The starting design was a 66-residue helical minibinder, modelled with its first two helices lying against a PIN domain-containing protein from Verrucomicrobiota.

Target: MSYWDTSAPVKLYVMEADSAQFQGLTARGVPLVIARIARYEAHAAFRRRETEGSLPPGETAVLLPDILTDIAAGKIVVQADDAEVEKRFGEVMERCHSQTPPVFVRTNDALHIASALVAGEKEFVTADGRQHAAAVLMRLAVLP

Starting design: MSPEEKFNNTIIMLQQAAERHAGTPKAEEAADRYERFFAGMELTDEQRERAARLLERIYEEARRSR

Computed backbone of the complex, before any changes:
């Protein structure tokens, strides 16, 4: 399995220029792992695309249940937001801020990295380069 | 995103919604939403015909499933 931050699984539900690349990273019958916060982030990402005109009005209300269906089918595994995630979040923050120069990781990015670490996943899939330095510091392999 | 890319992506999303929800009322509901979405786009005649053919296919499959 691999861990996917929200920017990546959004590409599986919404067709964009890079969606084929992310679809190519999915393995047949192998689930992907997401953080608990990913549901809120996906909601915001879909709704913004409606506002921008790249999704039909009302499509968010369809896509969110589709994610829930995929979780229920075992295609997506949700890493619980528990005390271990909180502990690893602190480790991520400390490791990043201790660098020379410091890596100023965003809160949600650090939550994704912490969730990947607790889930035991070594591959970190993201469409967003902001997290790259922090994920590498925590010994995650960033994909693509 | 170019208008052509937006159209092509919209076609793909409708195909995926119809496939995911095949045999349920949600496939026809998707066709309804996307028909309205296409109507708000500035499409070439060729693009309009492609969208119409896909929508008709989805509606026909929905009728056969009832």
């Amino acid at each position: 399995m691999s861990y996917w931050d929200t920017s990546a699984p959004v590409k599986l539900y919404v067709m964009e220029a890079d969606s084929a690349q992310f679809q190519g990273l999915t393995a047949r019958g192998v689930p992907l792992v997401i953080a608990r916060i990913a549901r809120y982030e996906a909601h915001a990402a879909f709704r913004r695309r409606e506002t921008e005109g790249s999704l039909p009005p009302g499509e968010t209300a369809v896509l969110l249940p589709d994610i829930l269906t995929d979780i229920a089918a075992g295609k997506i595994v949700v890493q619980a937001d528990d005390a271990e995630v909180e502990k690893r979040f602190g480790e991520v923050m400390e490791r990043c801020h201790s660098q020379t120069p410091p890596v100023f990781v965003r809160t949600n990015d650090a939550l994704h990295i912490a969730s990947a670490l607790v889930a035991g996943e070594k591959e970190f899939v993201t469409a967003d380069g902001r997290q790259h330095a922090a994920a590498v510091l925590m010994r995650l392999a960033v994909l693509p | 995103m170019s208008p052509e890319e937006k159209f092509n992506n919209t076609i793909i999303m409708l195909q995926q919604a119809a496939e995911r929800h095949a045999g349920t009322p949600k496939a026809e509901e998707a066709a309804d939403r996307y028909e309205r979405f296409f109507a708000g786009m500035e499409l070439t005649d060729e693009q309009r015909e492609r969208a119409a053919r896909l929508l008709e296919r989805i509606y026909e499959e929905a009728r056969r499933s009832r």

Helix 1 ran past the target's loop at V14 and M15 and reached the acidic D66 and D70 on a target helix. Helix 2 covered a second target loop, G53 to P56, and the nearby E59. Every structure and outcome here came from prediction, with nothing measured at the bench.

The first candidate combined M13->F and R20->Q. The binder's M13 had nestled among the target's V14, M15 and L55, while R20 formed salt bridges with D66 and D70. The pair was predicted to weaken binding sharply, and no reliable bound structure emerged. A rigid ring may have crowded the loops, and glutamine lacked the charge to pair with the aspartates, but either could have been responsible.

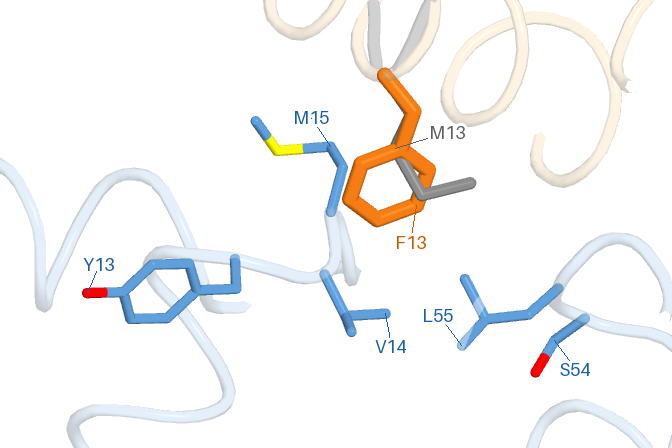
M13->F overlaid on the earlier pose near target V14, M15 and L55, with the old side chain gray, the new one orange and target residues blue. The close-ups each come from a single predicted structure, whose polar contacts are dashed; the text goes by what most predictions agree on, which may be fewer bonds.

Next came R33->K and F37->D in helix 2, where R33 had paired with the target's E59 and F37 had lain across the G53 to P56 loop. This candidate ranked far lower and could not be placed with any certainty. Lysine kept the charge, so the likelier problem was an aspartate against the nonpolar L55 and P56.

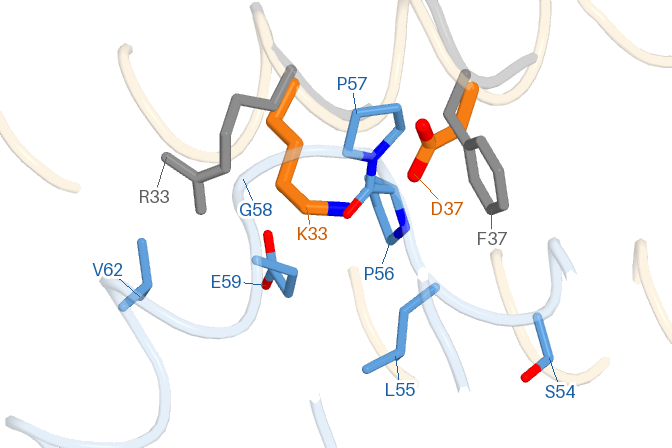
F37->D and R33->K overlaid on the earlier pose near target L55, P56 and E59.

I12->V shortened a side chain resting on the target's M15, and F37->L replaced the ring over the G53 to P56 loop. Together they were predicted to be strongly deleterious, leaving the binding mode uncertain. Both were conservative changes, so greasiness alone was apparently not enough at one or both positions.

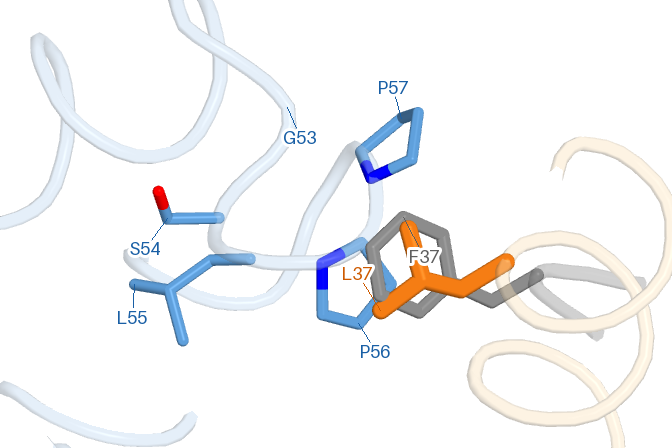
F37->L beside target residues G53 to P57.

The same two positions, facing target M15 and the G53 to P56 loop, then received I12->T and F37->M. The candidate ranked lower. T12 still met M15, and the binder's R33 gained contact with P56, but M37 touched only S54, L55 and P56, missing G53. A flexible chain may have covered this loop less well than a flat ring.

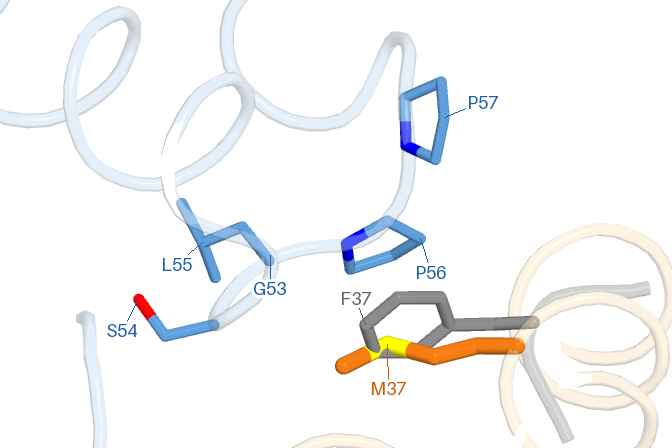
F37->M beside target residues G53 to P57.

F37->M was also paired with Q16->Y, exchanging the ring on that loop and a glutamine that had only grazed the target's L12, M15 and Q23. Predicted binding weakened greatly. M37 again missed G53, Y16 merely brushed target Y13 and D66, and the binder's N9 stopped packing against M15. The tyrosine seemed to add bulk without finding a seat.

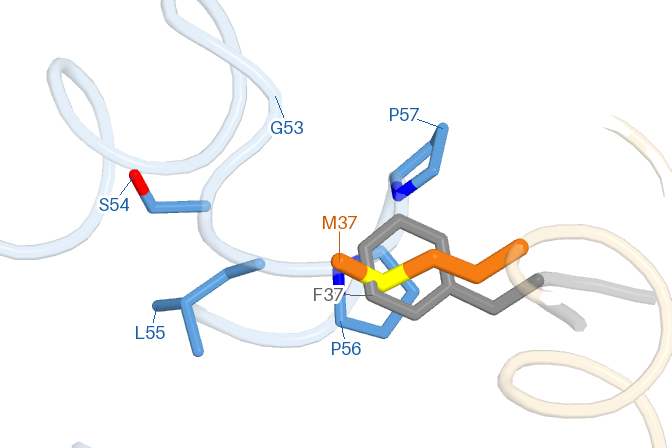
F37->M, from the candidate with Q16->Y, near target S54, L55 and P56.

At the N-terminus, M1->F and K6->R altered a residue that skimmed the target's S54 and one that hydrogen-bonded to the G53 backbone. The combination was predicted to be deleterious. F1 settled against target E16 and R6 kept the hydrogen bond, so the contacts offered no clear explanation.

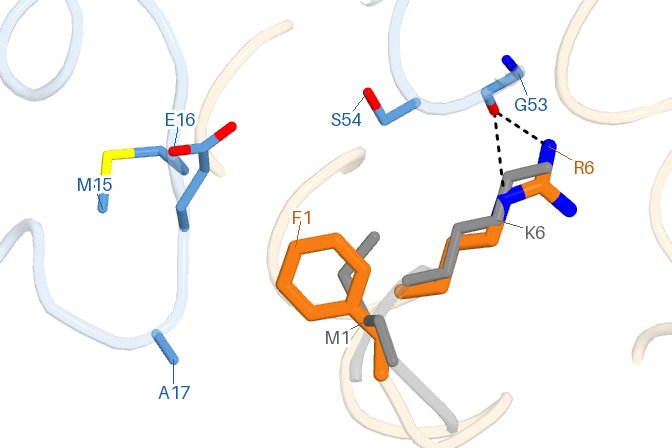
M1->F and K6->R near target E16, G53 and S54.

Another candidate carried R33->E, at the salt bridge to the target's E59, and F37->L, at the ring covering G53 to P56. It ranked much lower, with no dependable docked arrangement. A glutamate facing E59 would be expected to repel it, though losing the ring may also have mattered.

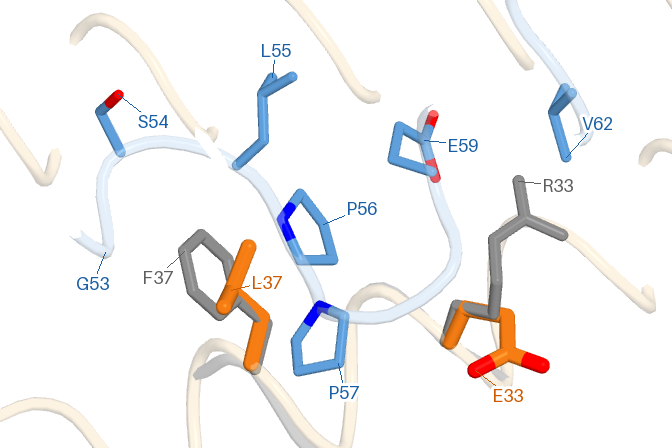
R33->E and F37->L overlaid on the earlier pose near target L55, P56 and E59.

K6->R returned alongside R20->Y, changing the hydrogen-bond donor to target G53 and the salt-bridge partner of D66 and D70. These were predicted to weaken binding substantially. R6 preserved its bond, and Y20 lay against D66 and hydrogen-bonded to D70, but the charge pairing was gone. A neutral hydroxyl was probably a poor substitute for arginine beside the aspartates.

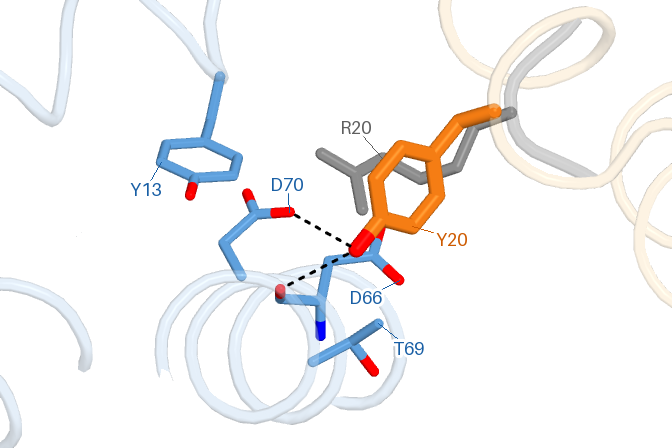
R20->Y near target Y13, D66 and D70.

H21->M replaced a histidine hydrogen-bonded to the target's D66, while F37->M again replaced the ring on the G53 to P56 loop. The result ranked far lower and gave no trustworthy complex. Methionine's side chain cannot donate that hydrogen bond, which plausibly compounded the change at 37.

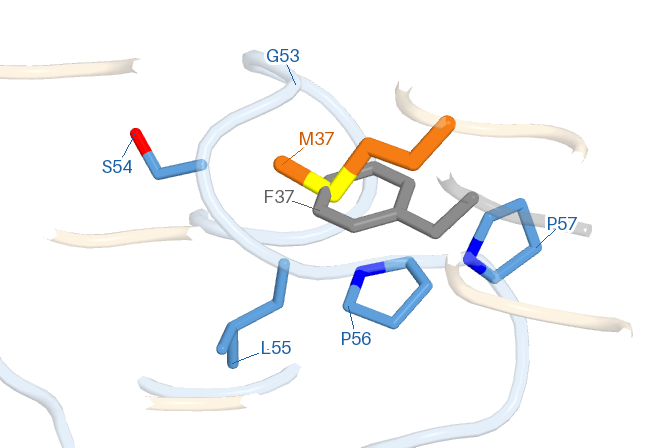
F37->M, from the candidate with H21->M, near target G53 to P57.

With R33->Q and F37->M, the residues in play were again those meeting target E59 and the G53 to P56 loop. The prediction was strongly deleterious, and the binder's position was unresolved. Glutamine cannot form a salt bridge, so helix 2 may have been loosened at both places at once.

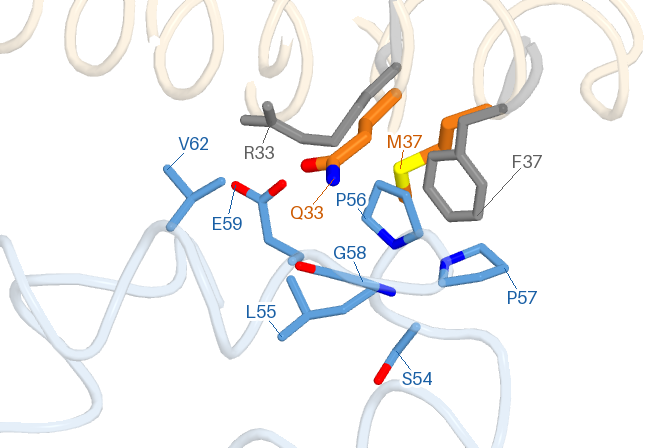
F37->M and R33->Q near target L55, P56 and E59.

In helix 1, I12->G removed the side chain leaning on the target's M15, and Q16->M replaced the glutamine in faint contact with L12, M15 and Q23. This pair was predicted to strengthen binding and became the best design so far. The binder's M16 packed against target Y13, V14 and M15, while G12 hardly reached M15 and N9 lost its hydrogen bond to the M15 backbone. A flexible nonpolar chain likely suited this patch, and glycine may have made room, but the two effects were not separated.

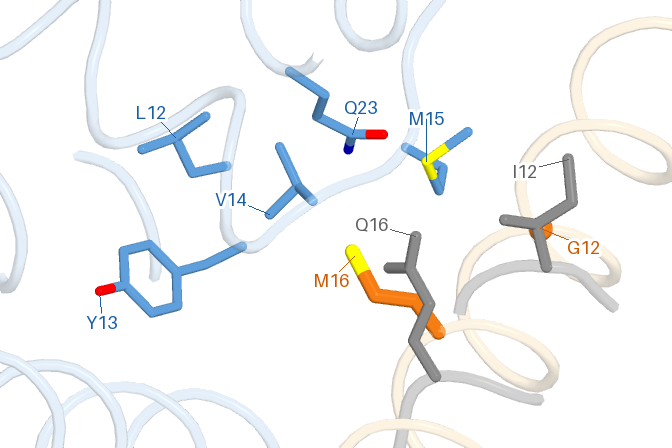
Q16->M and I12->G near target L12, Y13, V14 and M15.

On that new background came M13->F and F37->L. The methionine had been touching the target's V14, M15 and L55, and the phenylalanine S54, L55 and P56. The candidate ranked far below its parent, without a credible bound structure. Crowding at 13 and poorer coverage at 37 were both possible causes.

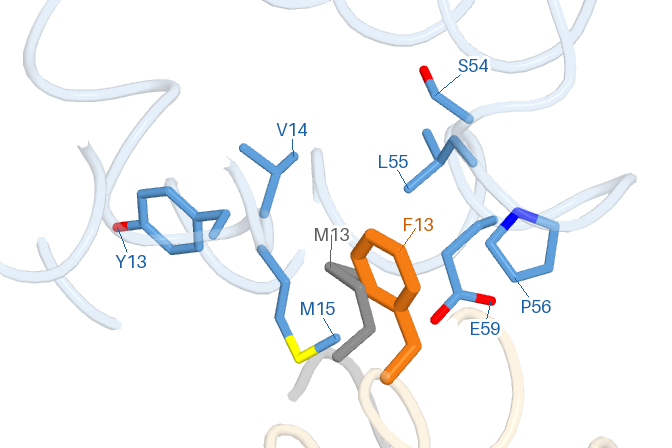
M13->F near target V14, M15 and L55.

M13->S and F37->H altered the same residues, one among target V14, M15 and L55 and the other over S54, L55 and P56. They were predicted to be beneficial, giving a new best design so far that also retained G12 and M16. S13 hydrogen-bonded to the target's M15 backbone, and H37 did likewise with G53 while lying against G53, L55 and P56. The binder's T10 gained a hydrogen bond to the S54 backbone, K6 traded its G53 bond for packing against G53 and S54, and Y34 lost its hydrogen bond to E59.

Loops often expose unpaired backbone groups, and these side chains apparently took advantage of that. Histidine also kept a flat ring, unlike aspartate, leucine or methionine. Neither change was tested alone, so the credit belonged to the pair.

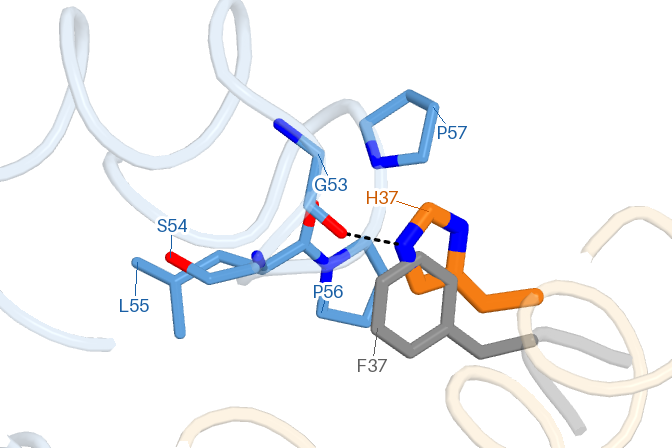
F37->H near target G53, L55 and P56.

The following candidate made T10->S, at the threonine touching and hydrogen-bonding to target S54, and Q47->E, at a helix 3 position with no lasting target contact. It was predicted to be neutral and was not adopted. S10 stayed against S54 without the hydrogen bond, and E47 remained out of contact. The binder's K6 and R33 lost their packing with S54 and P56 respectively, suggesting some slack in these contacts.

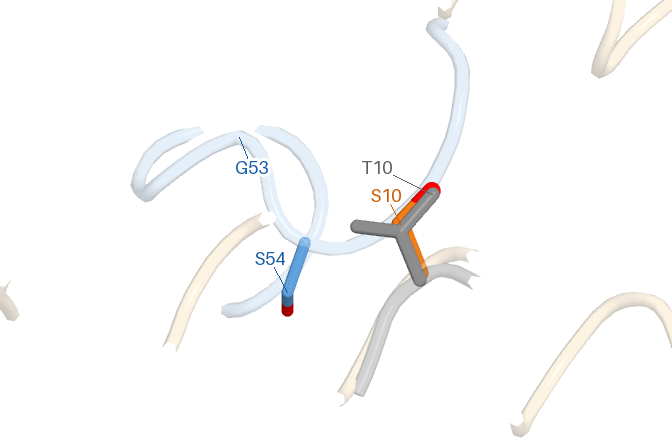
T10->S beside target G53 and S54.

E5->A changed a residue with no regular target partner, and Y34->L changed a ring resting on the target's P56 and E59. This candidate ranked lower. Neither new side chain held on to the target, and R33 slipped off P56. Helix 1 also shifted its contacts: M1 and N9 met S54, N9 exchanged target M15 for E16, and K6 left S54. Leucine was probably too short to stand in for the ring.

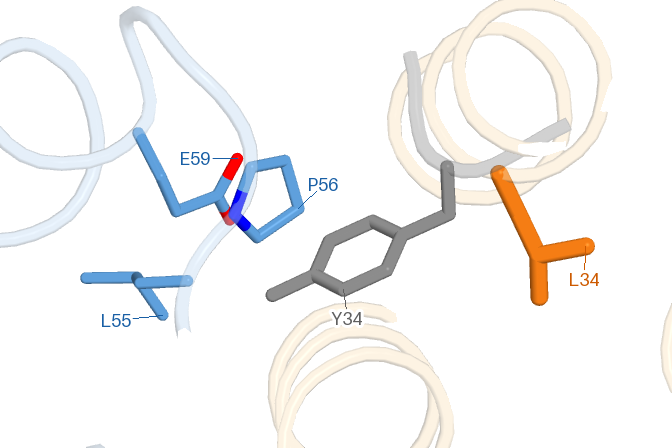
Y34->L near target L55, P56 and E59.

R20->N and R33->H then replaced two arginines. R20 had been lying against target Y13 and D66 and pairing with D70, and R33 against P56 and V62 while pairing with E59. Binding was predicted to weaken severely, and no placement was convincing. Shorter, largely uncharged side chains presumably could not sustain either salt bridge.

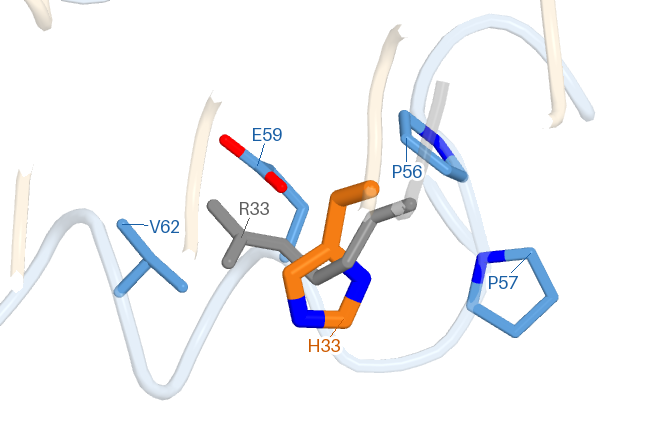
R33->H near target P56, E59 and V62.

N9->V and T10->H changed neighbors that had contacted the target's M15 and S54 respectively, the latter with a backbone hydrogen bond. They were predicted to be highly deleterious. V9 only grazed M15 and S54, and H10 touched S54 and P56 without hydrogen-bonding. The binder's K6, R20 and R33 also lost packing with S54, D66 and P56 in turn, hinting that the larger histidine had nudged the binder out of place.

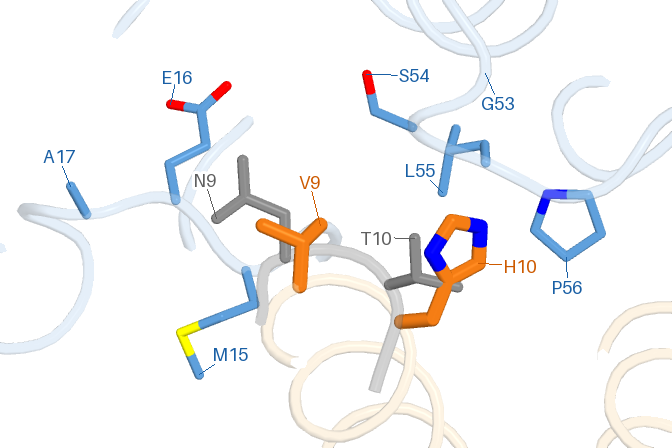
T10->H and N9->V near target M15, S54 and P56.

T10->S, at the contact with target S54, was tried again with R50->Q, another helix 3 position that did not engage the target. The ranking was about level, and the best design so far stayed unchanged. This time S10 kept the backbone hydrogen bond, although it and K6 no longer packed against S54, and Q50 found no partner. Either small hydroxyl side chain seemed acceptable at 10.

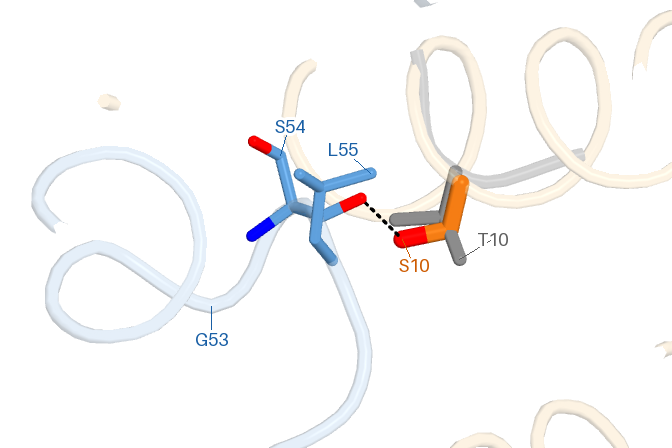
T10->S beside target G53, S54 and L55.

R33->F and Y34->F altered the arginine that met target P56, V62 and E59 and the tyrosine lying on P56 and E59. The pair was predicted to weaken binding. F34 kept the tyrosine's contacts, and F33 covered P56, G58 and V62 but had no salt bridge. The binder's K26 paired with D66 and N9 reached E16, while K6 and T10 lost packing with S54. The nonpolar contact apparently did not make up for the missing charge, though the tyrosine's hydroxyl could also have mattered.

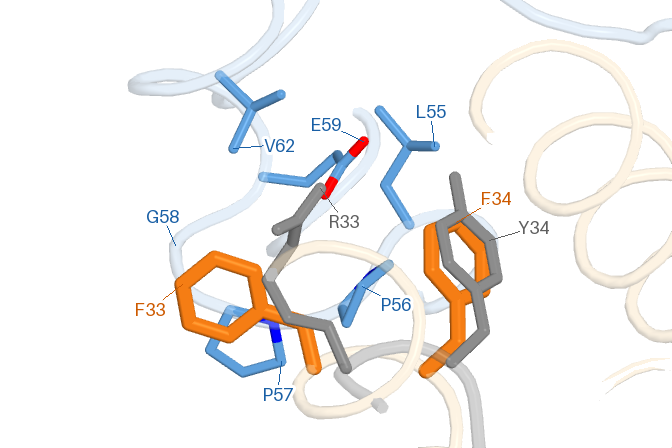
R33->F and Y34->F near target P56, G58, E59 and V62.

The best design overall carried I12->G, M13->S, Q16->M and F37->H. It ranked far higher than the start, and its interface was predicted with confidence.

Final design: MSPEEKFNNTIGSLQMAAERHAGTPKAEEAADRYERHFAGMELTDEQRERAARLLERIYEEARRSR

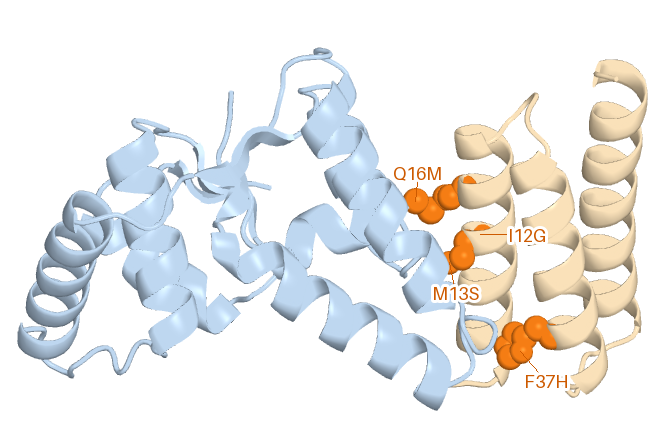
The whole final complex, with the target pale blue, the binder pale orange and the side chains that differ from the start as orange spheres.

Along the target's L12 to M15 stretch, the predictions favored a flexible nonpolar methionine at binder position 16, accompanied by glycine at 12, with a small hydrogen-bonding serine at 13 and N9 against M15. Over the G53 to P56 loop, they favored threonine or serine at 10, an aromatic ring at 34, and a ring able to bond to the backbone, histidine, at 37, with K6 alongside. On the acidic helix, they favored arginine at 20 for D70, arginine at 33 for E59, and H21 as a hydrogen-bond partner for D66.

Since changes always came in pairs, the warnings apply to individual residues only tentatively. The predictions argued against replacing either arginine, against bulky rings at 10, 13 or 16, against leucine at 34, and against aliphatic or acidic side chains at 37.